# Reading a nanobody interface with a HigB toxin

Let's begin with a nanobody that lays its CDR3 loop across the strands and neighboring helices of its target, a HigB family toxin from a type II toxin-antitoxin system of Truepera.

Here is the starting nanobody: DVQLVESGGGLVQAGGSLRVSCAASGRTISDLVMGWFRQAPGKEREFVAAIRGRSGSTYYADSVKGRFTISRDSAKNTVYLQMNSLKPEDTAVYYCAADDNLDADVGVIAVLYDYWGQGTQVTVSS

And here is the toxin: MNVVAPRTLRAFWEKHPHAETPLRDWLKLMQGSSFTNFSKLREVFPSADYVAAQELSIFNIGGNKYRLVTFIRYTSQTVFIKRVMTHAEYTRWNAQRRP

Here is the predicted structure of the unmutated complex.
């Protein structure tokens, strides 16, 4: 799949060096894969979560340490990176969002 | 926590110009990426332009390059979209959007923006 905005990953691991290896591993696996839907994606990423209201796909990175929020357009095989956060940052961000 | 209010929409003849404005409150635009999207009837919202509030770096959809200019006035906490050489296909509701993730690349799809205005109608007559 084509991953858009890889700079977002680099900006995050420059501040959080322990995130680099798990984010690079995620990127390599995502770029080497072709998923037709979220169900197929979950066969490779069993802990991934889908937020239907916003059409967001959320990945656990480095165990429970980091959250990677994406939007996936399956028709164009494109993954947009919305945010990468620590678990604490994700909890705050998710709590303050409004539909 | 960010509120956005668009204004300046209206009816204009093809070839004409119009400026729309987006007043932000709750946060300074220097801490945001500000964007314009538009939606024609029966179509999805499409990216028009964006500006990084701090650096002033600008981004445009190919369909508007050379005709539209995004700018900001930090003192008024406002962004503008100057639309020149308007065409009937520019007819849409124009939405202001904001994203507070300054470390991200500028988003070119609507889902990447957390904050939205209510929109302002722009109608270009032939």

Numbering runs sequentially along each chain, with no antibody scheme. In the middle of the interface, the nanobody's I109, V111 and L112 cover the toxin's F71 and F80. Around them, nanobody aspartates meet the toxin's positive charges: D99 and D100 pair with R83, D103 with K15, D105 with R7, and D114 with K82 and R83. From CDR2, R52 comes close to the toxin's like-charged R7.

Every structure and every change in binding here is computed, and none has been checked by experiment. We build each mutant on the best design so far, the template, and compare it with that design. All mutations are in the nanobody's CDR3.

## 1. D114Y

We start with D114Y, and computed binding goes down sharply. The aspartate forms salt bridges with the toxin's K82 and R83 and a hydrogen bond with its W93. With tyrosine, no reliable complex emerges. A large neutral ring is probably a poor substitute for a compact negative charge here.

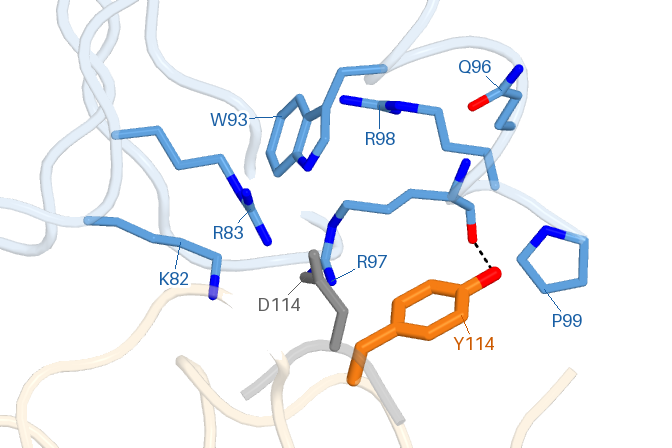
D114Y near toxin K82, R83 and W93, with the old side chain gray, the new one orange and toxin residues blue. In every panel, a dashed line is a polar contact in that particular model; a bond that most other predictions lack is treated as absent in the text.

## 2. Y113S

Y113S gives a poorer predicted binder. The tyrosine only grazes the toxin's K82, yet the serine mutant cannot be placed with confidence. So light a contact hardly explains the loss; perhaps the ring helps support the loop itself.

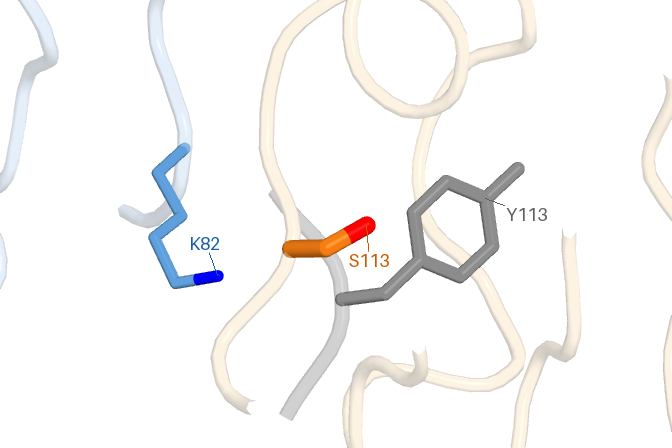
Y113S beside the toxin's K82.

## 3. D103S

With D103S, computed binding goes up. The aspartate rests against the toxin's A11 and pairs with its K15, whereas serine just brushes toxin residues A5 and T8.

Notice that the pose shifts. The nanobody's D99 switches from toxin R83 to K82, its L102 settles against K82, and its V106 meets toxin V4. Its D105 stops leaning on R7, and its R52 is no longer near that like charge. The gain may owe more to this rearrangement than to serine's own contacts. This mutant becomes the template.

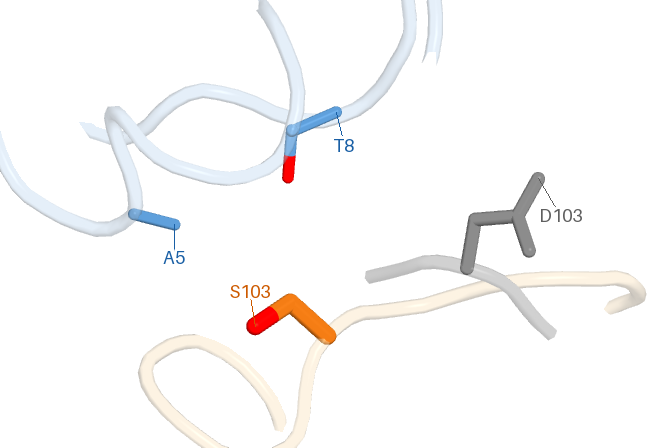
D103S near toxin A5 and T8, with the old binder laid onto the new pose.

## 4. V108W

Next is V108W, and the modelled interaction gets stronger. Valine has no lasting contact with the toxin, but tryptophan reaches the toxin's F80. The added aromatic contact seems to outweigh what the nanobody gives up: the salt bridge from D105 to toxin R7, and the contact of L112 with toxin F71. We carry W108 forward.

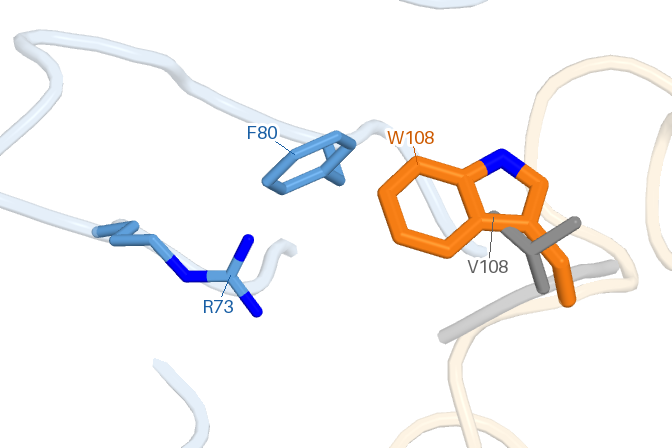
V108W with the toxin's R73 and F80.

## 5. V106F

V106F is strongly disfavored by the calculation. Valine fits against the toxin's V4 and F80, and phenylalanine leaves us without a dependable pose. Compare position 108, where a larger ring creates a missing contact. Here the contact already exists, so extra bulk probably crowds it.

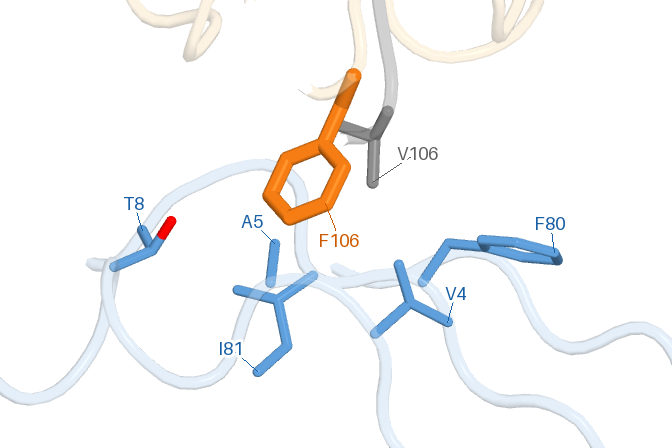
V106F laid onto the earlier design's pose, near toxin V4, A5, T8, F80 and I81.

## 6. Y115A

When we make Y115A, computed binding drops a long way. Tyrosine skims the toxin's Q96, and alanine keeps no regular contact. Elsewhere, the nanobody's V111 gains contact with toxin Q54, while its L102 leaves toxin K82. These modest changes do not readily explain so large a drop.

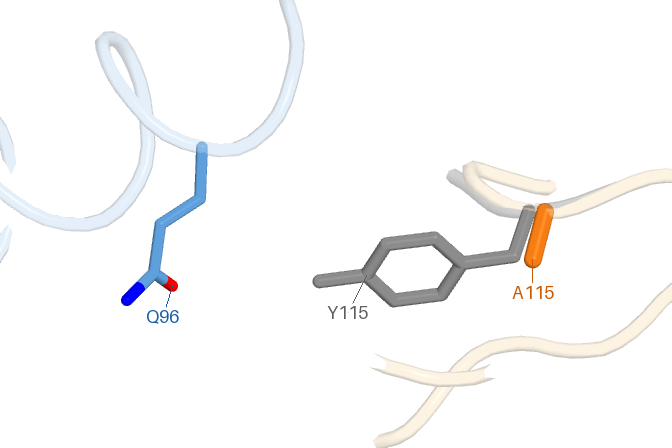
Y115A beside the toxin's Q96.

## 7. D100A, L102F, V111P and D114N

Combining D100A, L102F, V111P and D114N makes a much poorer predicted binder. In the template, D100 pairs with toxin R83, L102 and D114 engage toxin K82, and V111 lies against toxin F71. The mutant has no trustworthy pose. Removing acids that face a basic surface is a plausible cause, but we cannot separate the four effects.

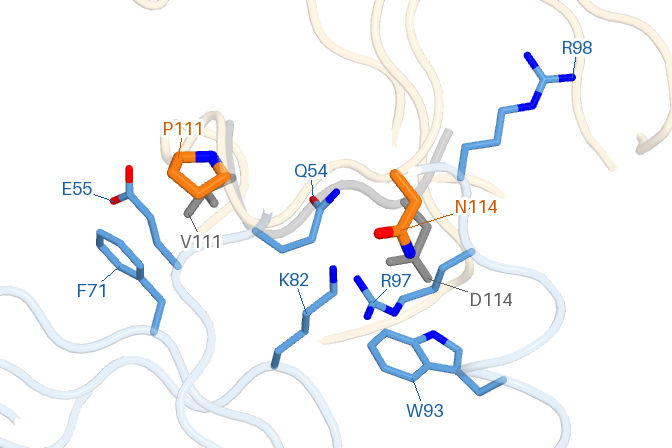
D114N and V111P with toxin Q54, F71, K82 and W93.

## 8. V111P

Now take V111P alone: the modelled interaction gets much stronger. Proline keeps valine's contact with the toxin's F71 and adds a hydrogen bond from its backbone to toxin Q54. Its neighbors join in, as L112 returns to F71, and both D114 and the backbone of Y113 hydrogen-bond to Q54.

Proline restricts backbone rotation, so it may hold this stretch in a shape that suits the toxin. It enters the template, and it shows how a losing combination can conceal a useful mutation.

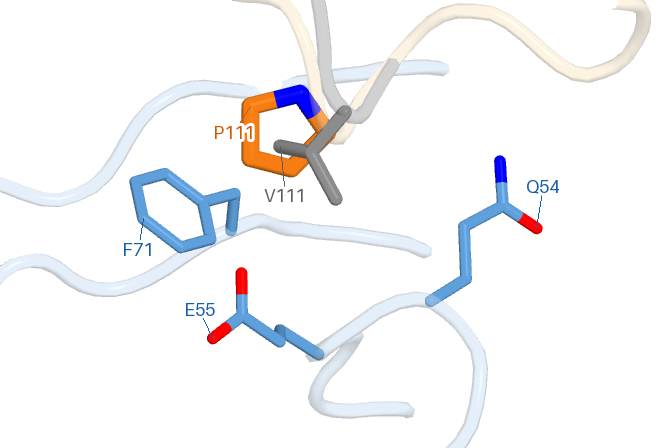
V111P with the toxin's Q54, E55 and F71.

## 9. D99G, N101D, P111G and Y115I

The calculation heavily disfavors D99G, N101D, P111G and Y115I together. Position 99 loses its salt bridge to the toxin's K82, and neither D101 nor I115 holds a contact. G111 makes backbone hydrogen bonds with toxin Q54 and K82, but has no side chain to cover F71.

The pose moves, and the nanobody's D105, V106 and W108 come away from toxin A5, V4 and F80, respectively. The glycines may loosen the loop, though no single mutation can be blamed.

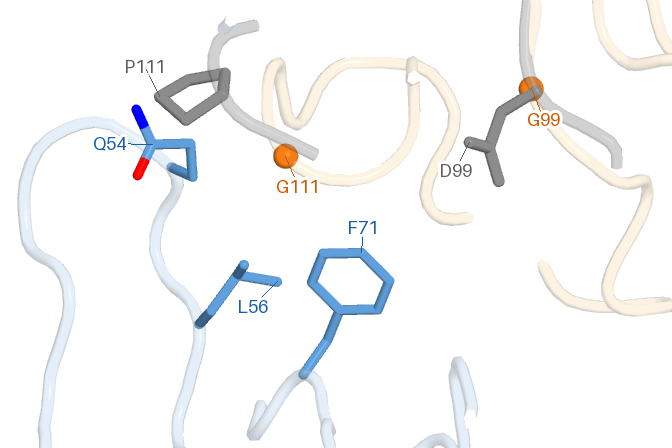
P111G and D99G with toxin Q54, L56 and F71, the old binder laid onto the new pose.

## 10. D99W, W108L, P111Q and L112S

With D99W, W108L, P111Q and L112S, computed binding falls steeply. The template uses D99 to pair with toxin K82, W108 to cover toxin F80, and P111 and L112 to cover toxin F71. No convincing arrangement is found for the mutant, plausibly because it sacrifices charge pairing and nonpolar surface at once.

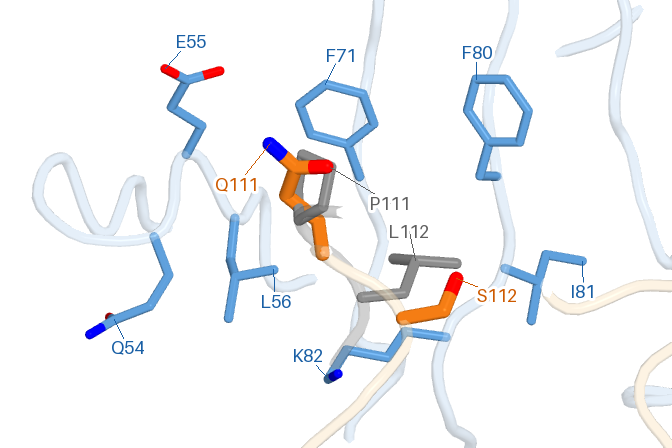
P111Q and L112S with toxin Q54, F71, F80 and K82.

## 11. D99T, D105N, I109H and D114R

D99T, D105N, I109H and D114R leave the modelled interaction far weaker. Beforehand, D99 and D114 pair with the toxin's K82, D105 touches its A5, and I109 spans its F71 and F80. Afterward, the placement is uncertain. We can suspect repulsion between the new arginine and K82, or a polar histidine against the phenylalanines, but neither is tested alone.

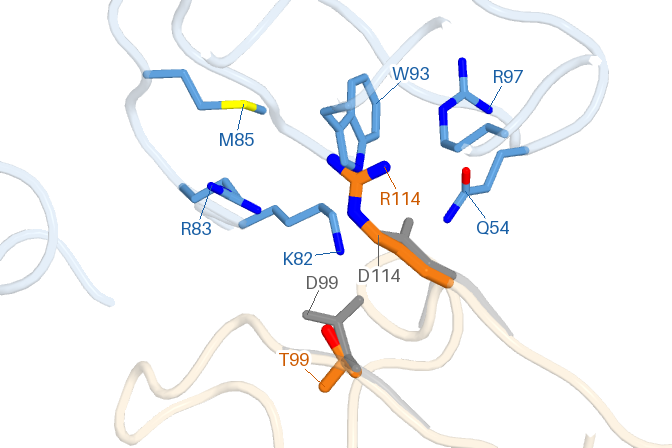
D114R and D99T laid onto the earlier design's pose, with toxin Q54, K82, R83 and W93.

## 12. Y115D

After Y115D, computed binding is essentially unchanged. Neither residue stays in contact with the toxin, and the nanobody's D105 slips off toxin A5 at no evident cost. So this template does not seem to need a ring at 115, and the earlier loss with alanine remains unexplained. We keep the template, tyrosine included.

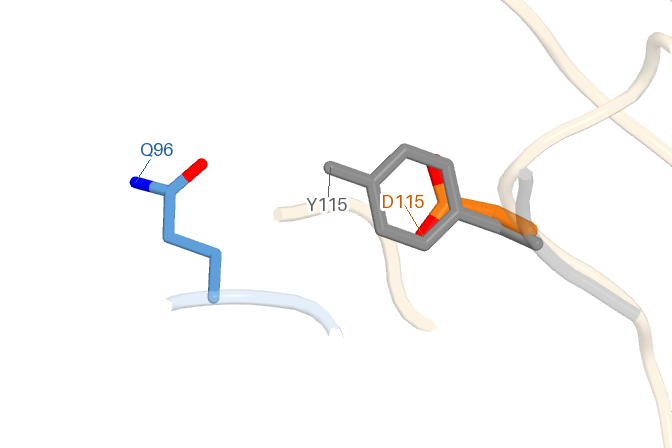
Y115D with the toxin's Q96.

## 13. I109L, P111L, L112V and D114L

The mutant carrying I109L, P111L, L112V and D114L is a far poorer predicted binder. The first three original residues all meet the toxin's F71, while D114 bonds with its Q54, K82 and W93. The replacements yield no credible pose. All are hydrophobic, which suggests that greasiness alone cannot stand in for shape and polar pairing.

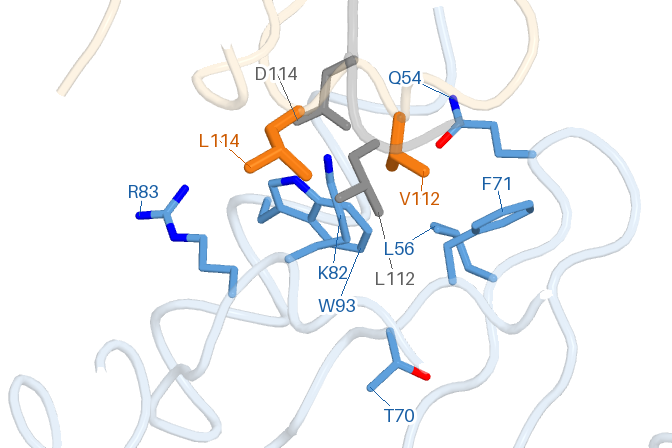
L112V and D114L with toxin Q54, F71, K82 and W93.

## 14. P111L

P111L by itself sends computed binding sharply down. Proline touches toxin F71 and hydrogen-bonds through its backbone to toxin Q54; with leucine, the complex cannot be modelled reliably. Since leucine is also nonpolar, proline's advantage probably lies in its compact ring and constrained backbone.

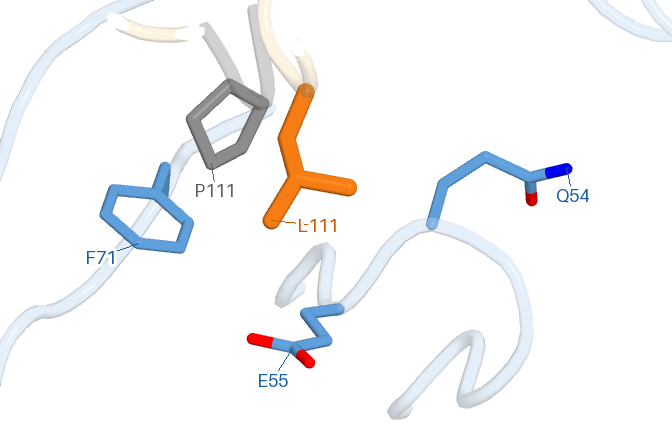
P111L with the toxin's Q54, E55 and F71.

## 15. P111R

At the same position, P111R is strongly disfavored by the calculation. Arginine still reaches the toxin's F71 and even forms a salt bridge with its E55. But the backbone bonds from nanobody positions 111 and 113 to toxin Q54 disappear, and I109 and L112 lift off F71. An attractive new charge pair apparently cannot repay the disruption around it.

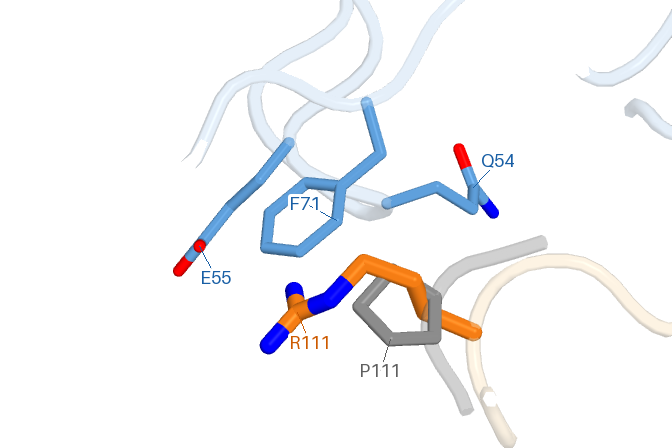
P111R with the toxin's Q54, E55 and F71.

## 16. D99W, D105L, I109W and D114F

Under D99W, D105L, I109W and D114F, the modelled interaction weakens greatly. These mutations remove the acids that pair with toxin K82, replace the aspartate beside toxin A5, and enlarge the residue lying on toxin F71 and F80. With no reliable structure to inspect, lost charge and crowding are both reasonable guesses.

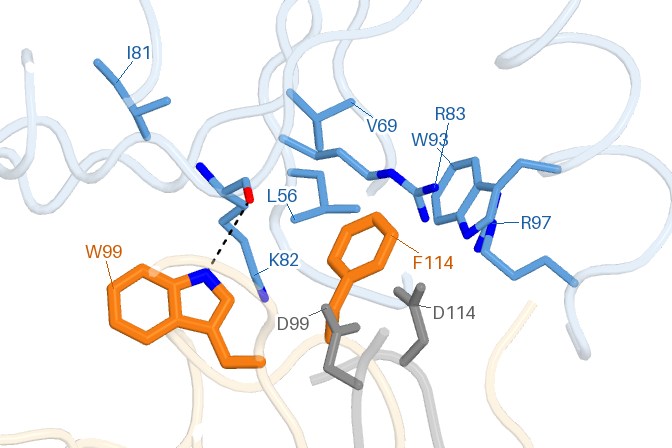
D114F and D99W with toxin K82, R83, W93 and R97.

## 17. L102T

L102T produces a much poorer predicted binder. Leucine lies against the toxin's K82, whose long hydrocarbon stem can offer a nonpolar surface. The shorter, more polar threonine loses that contact. The nanobody's D99 and D114 gain salt bridges to toxin R83, but its V106 leaves toxin V4, W108 leaves toxin F80, and P111 loses its bond to toxin Q54. Leucine may therefore help seat the whole loop.

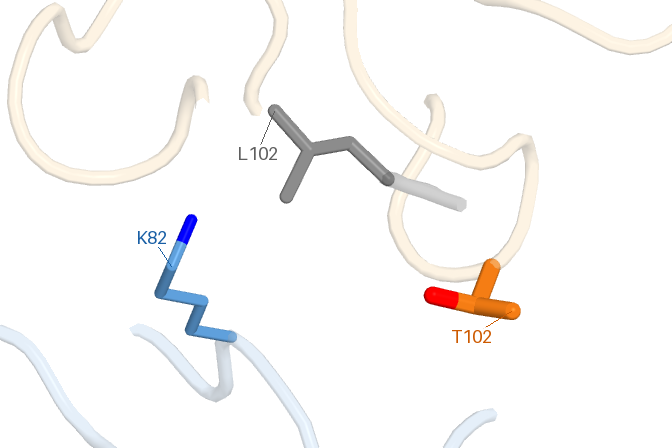
L102T beside the toxin's K82.

## 18. N101E, S103D, A104E and G107V

Together, N101E, S103D, A104E and G107V are favored by the calculation. Where serine only brushes the surface, D103 rests against the toxin's A5 and R7 and forms a salt bridge with R7. E104 pairs with that arginine too, where alanine had no stable partner. Position 101 still only grazes toxin K82, position 107 remains without a regular contact, and D105 comes off A5.

The acids around R7 are a plausible source of the gain, although none of the mutations is isolated. Notice that aspartate is back at 103 with a different partner, so its value seems to depend on the pose and its neighbors. We keep all four mutations.

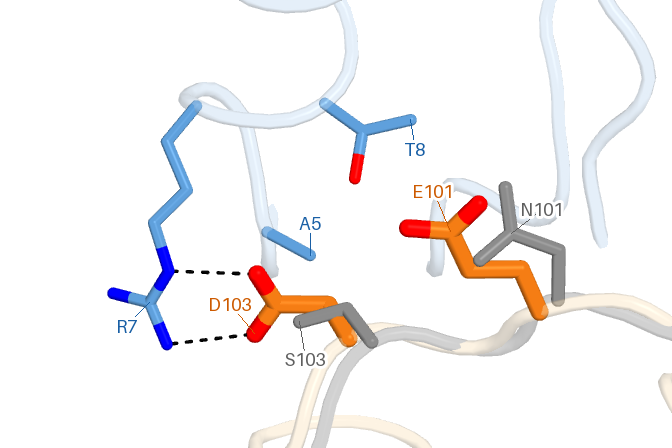
S103D and N101E with the toxin's A5, R7 and T8.

## What this toxin wants from a binder

That last mutant is the best design overall: DVQLVESGGGLVQAGGSLRVSCAASGRTISDLVMGWFRQAPGKEREFVAAIRGRSGSTYYADSVKGRFTISRDSAKNTVYLQMNSLKPEDTAVYYCAADDELDEDVVWIAPLYDYWGQGTQVTVSS

It differs from the start by N101E, A104E, G107V, V108W and V111P. It is a far better predicted binder than the starting nanobody, and its interface is modelled with confidence.

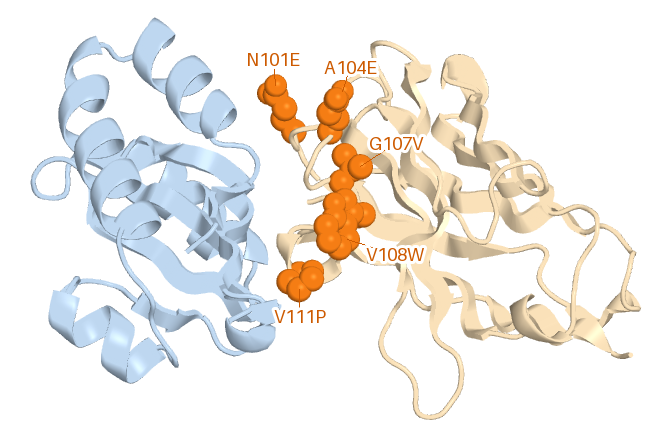
The whole final complex, with the toxin pale blue, the nanobody pale orange and the side chains that differ from the start as orange spheres.

The predictions favor a closely fitted nonpolar center. On the nanobody, that means a small valine at 106 against toxin V4 and F80, tryptophan at 108 on F80, and I109, P111 and L112 around toxin F71. Proline is the best residue tried at 111, apparently because it lines up its neighbors with toxin Q54. Leucine at 102, along toxin K82, and tyrosine at 113 are also worth keeping.

Around that center, the predictions favor acids facing the toxin's basic residues: D99 and D114 for K82, D100 for R83, and D103, E104 and D105 for R7. The evidence is most direct for D114, which also bonds with toxin Q54 and W93.

They argue against extra bulk at 106, long flexible side chains at 111, small polar residues at 102 or 113, alanine at 115, and trading away the acid at 114. They also warn against accepting a new salt bridge when it costs the loop its fit on the toxin's F71 and F80.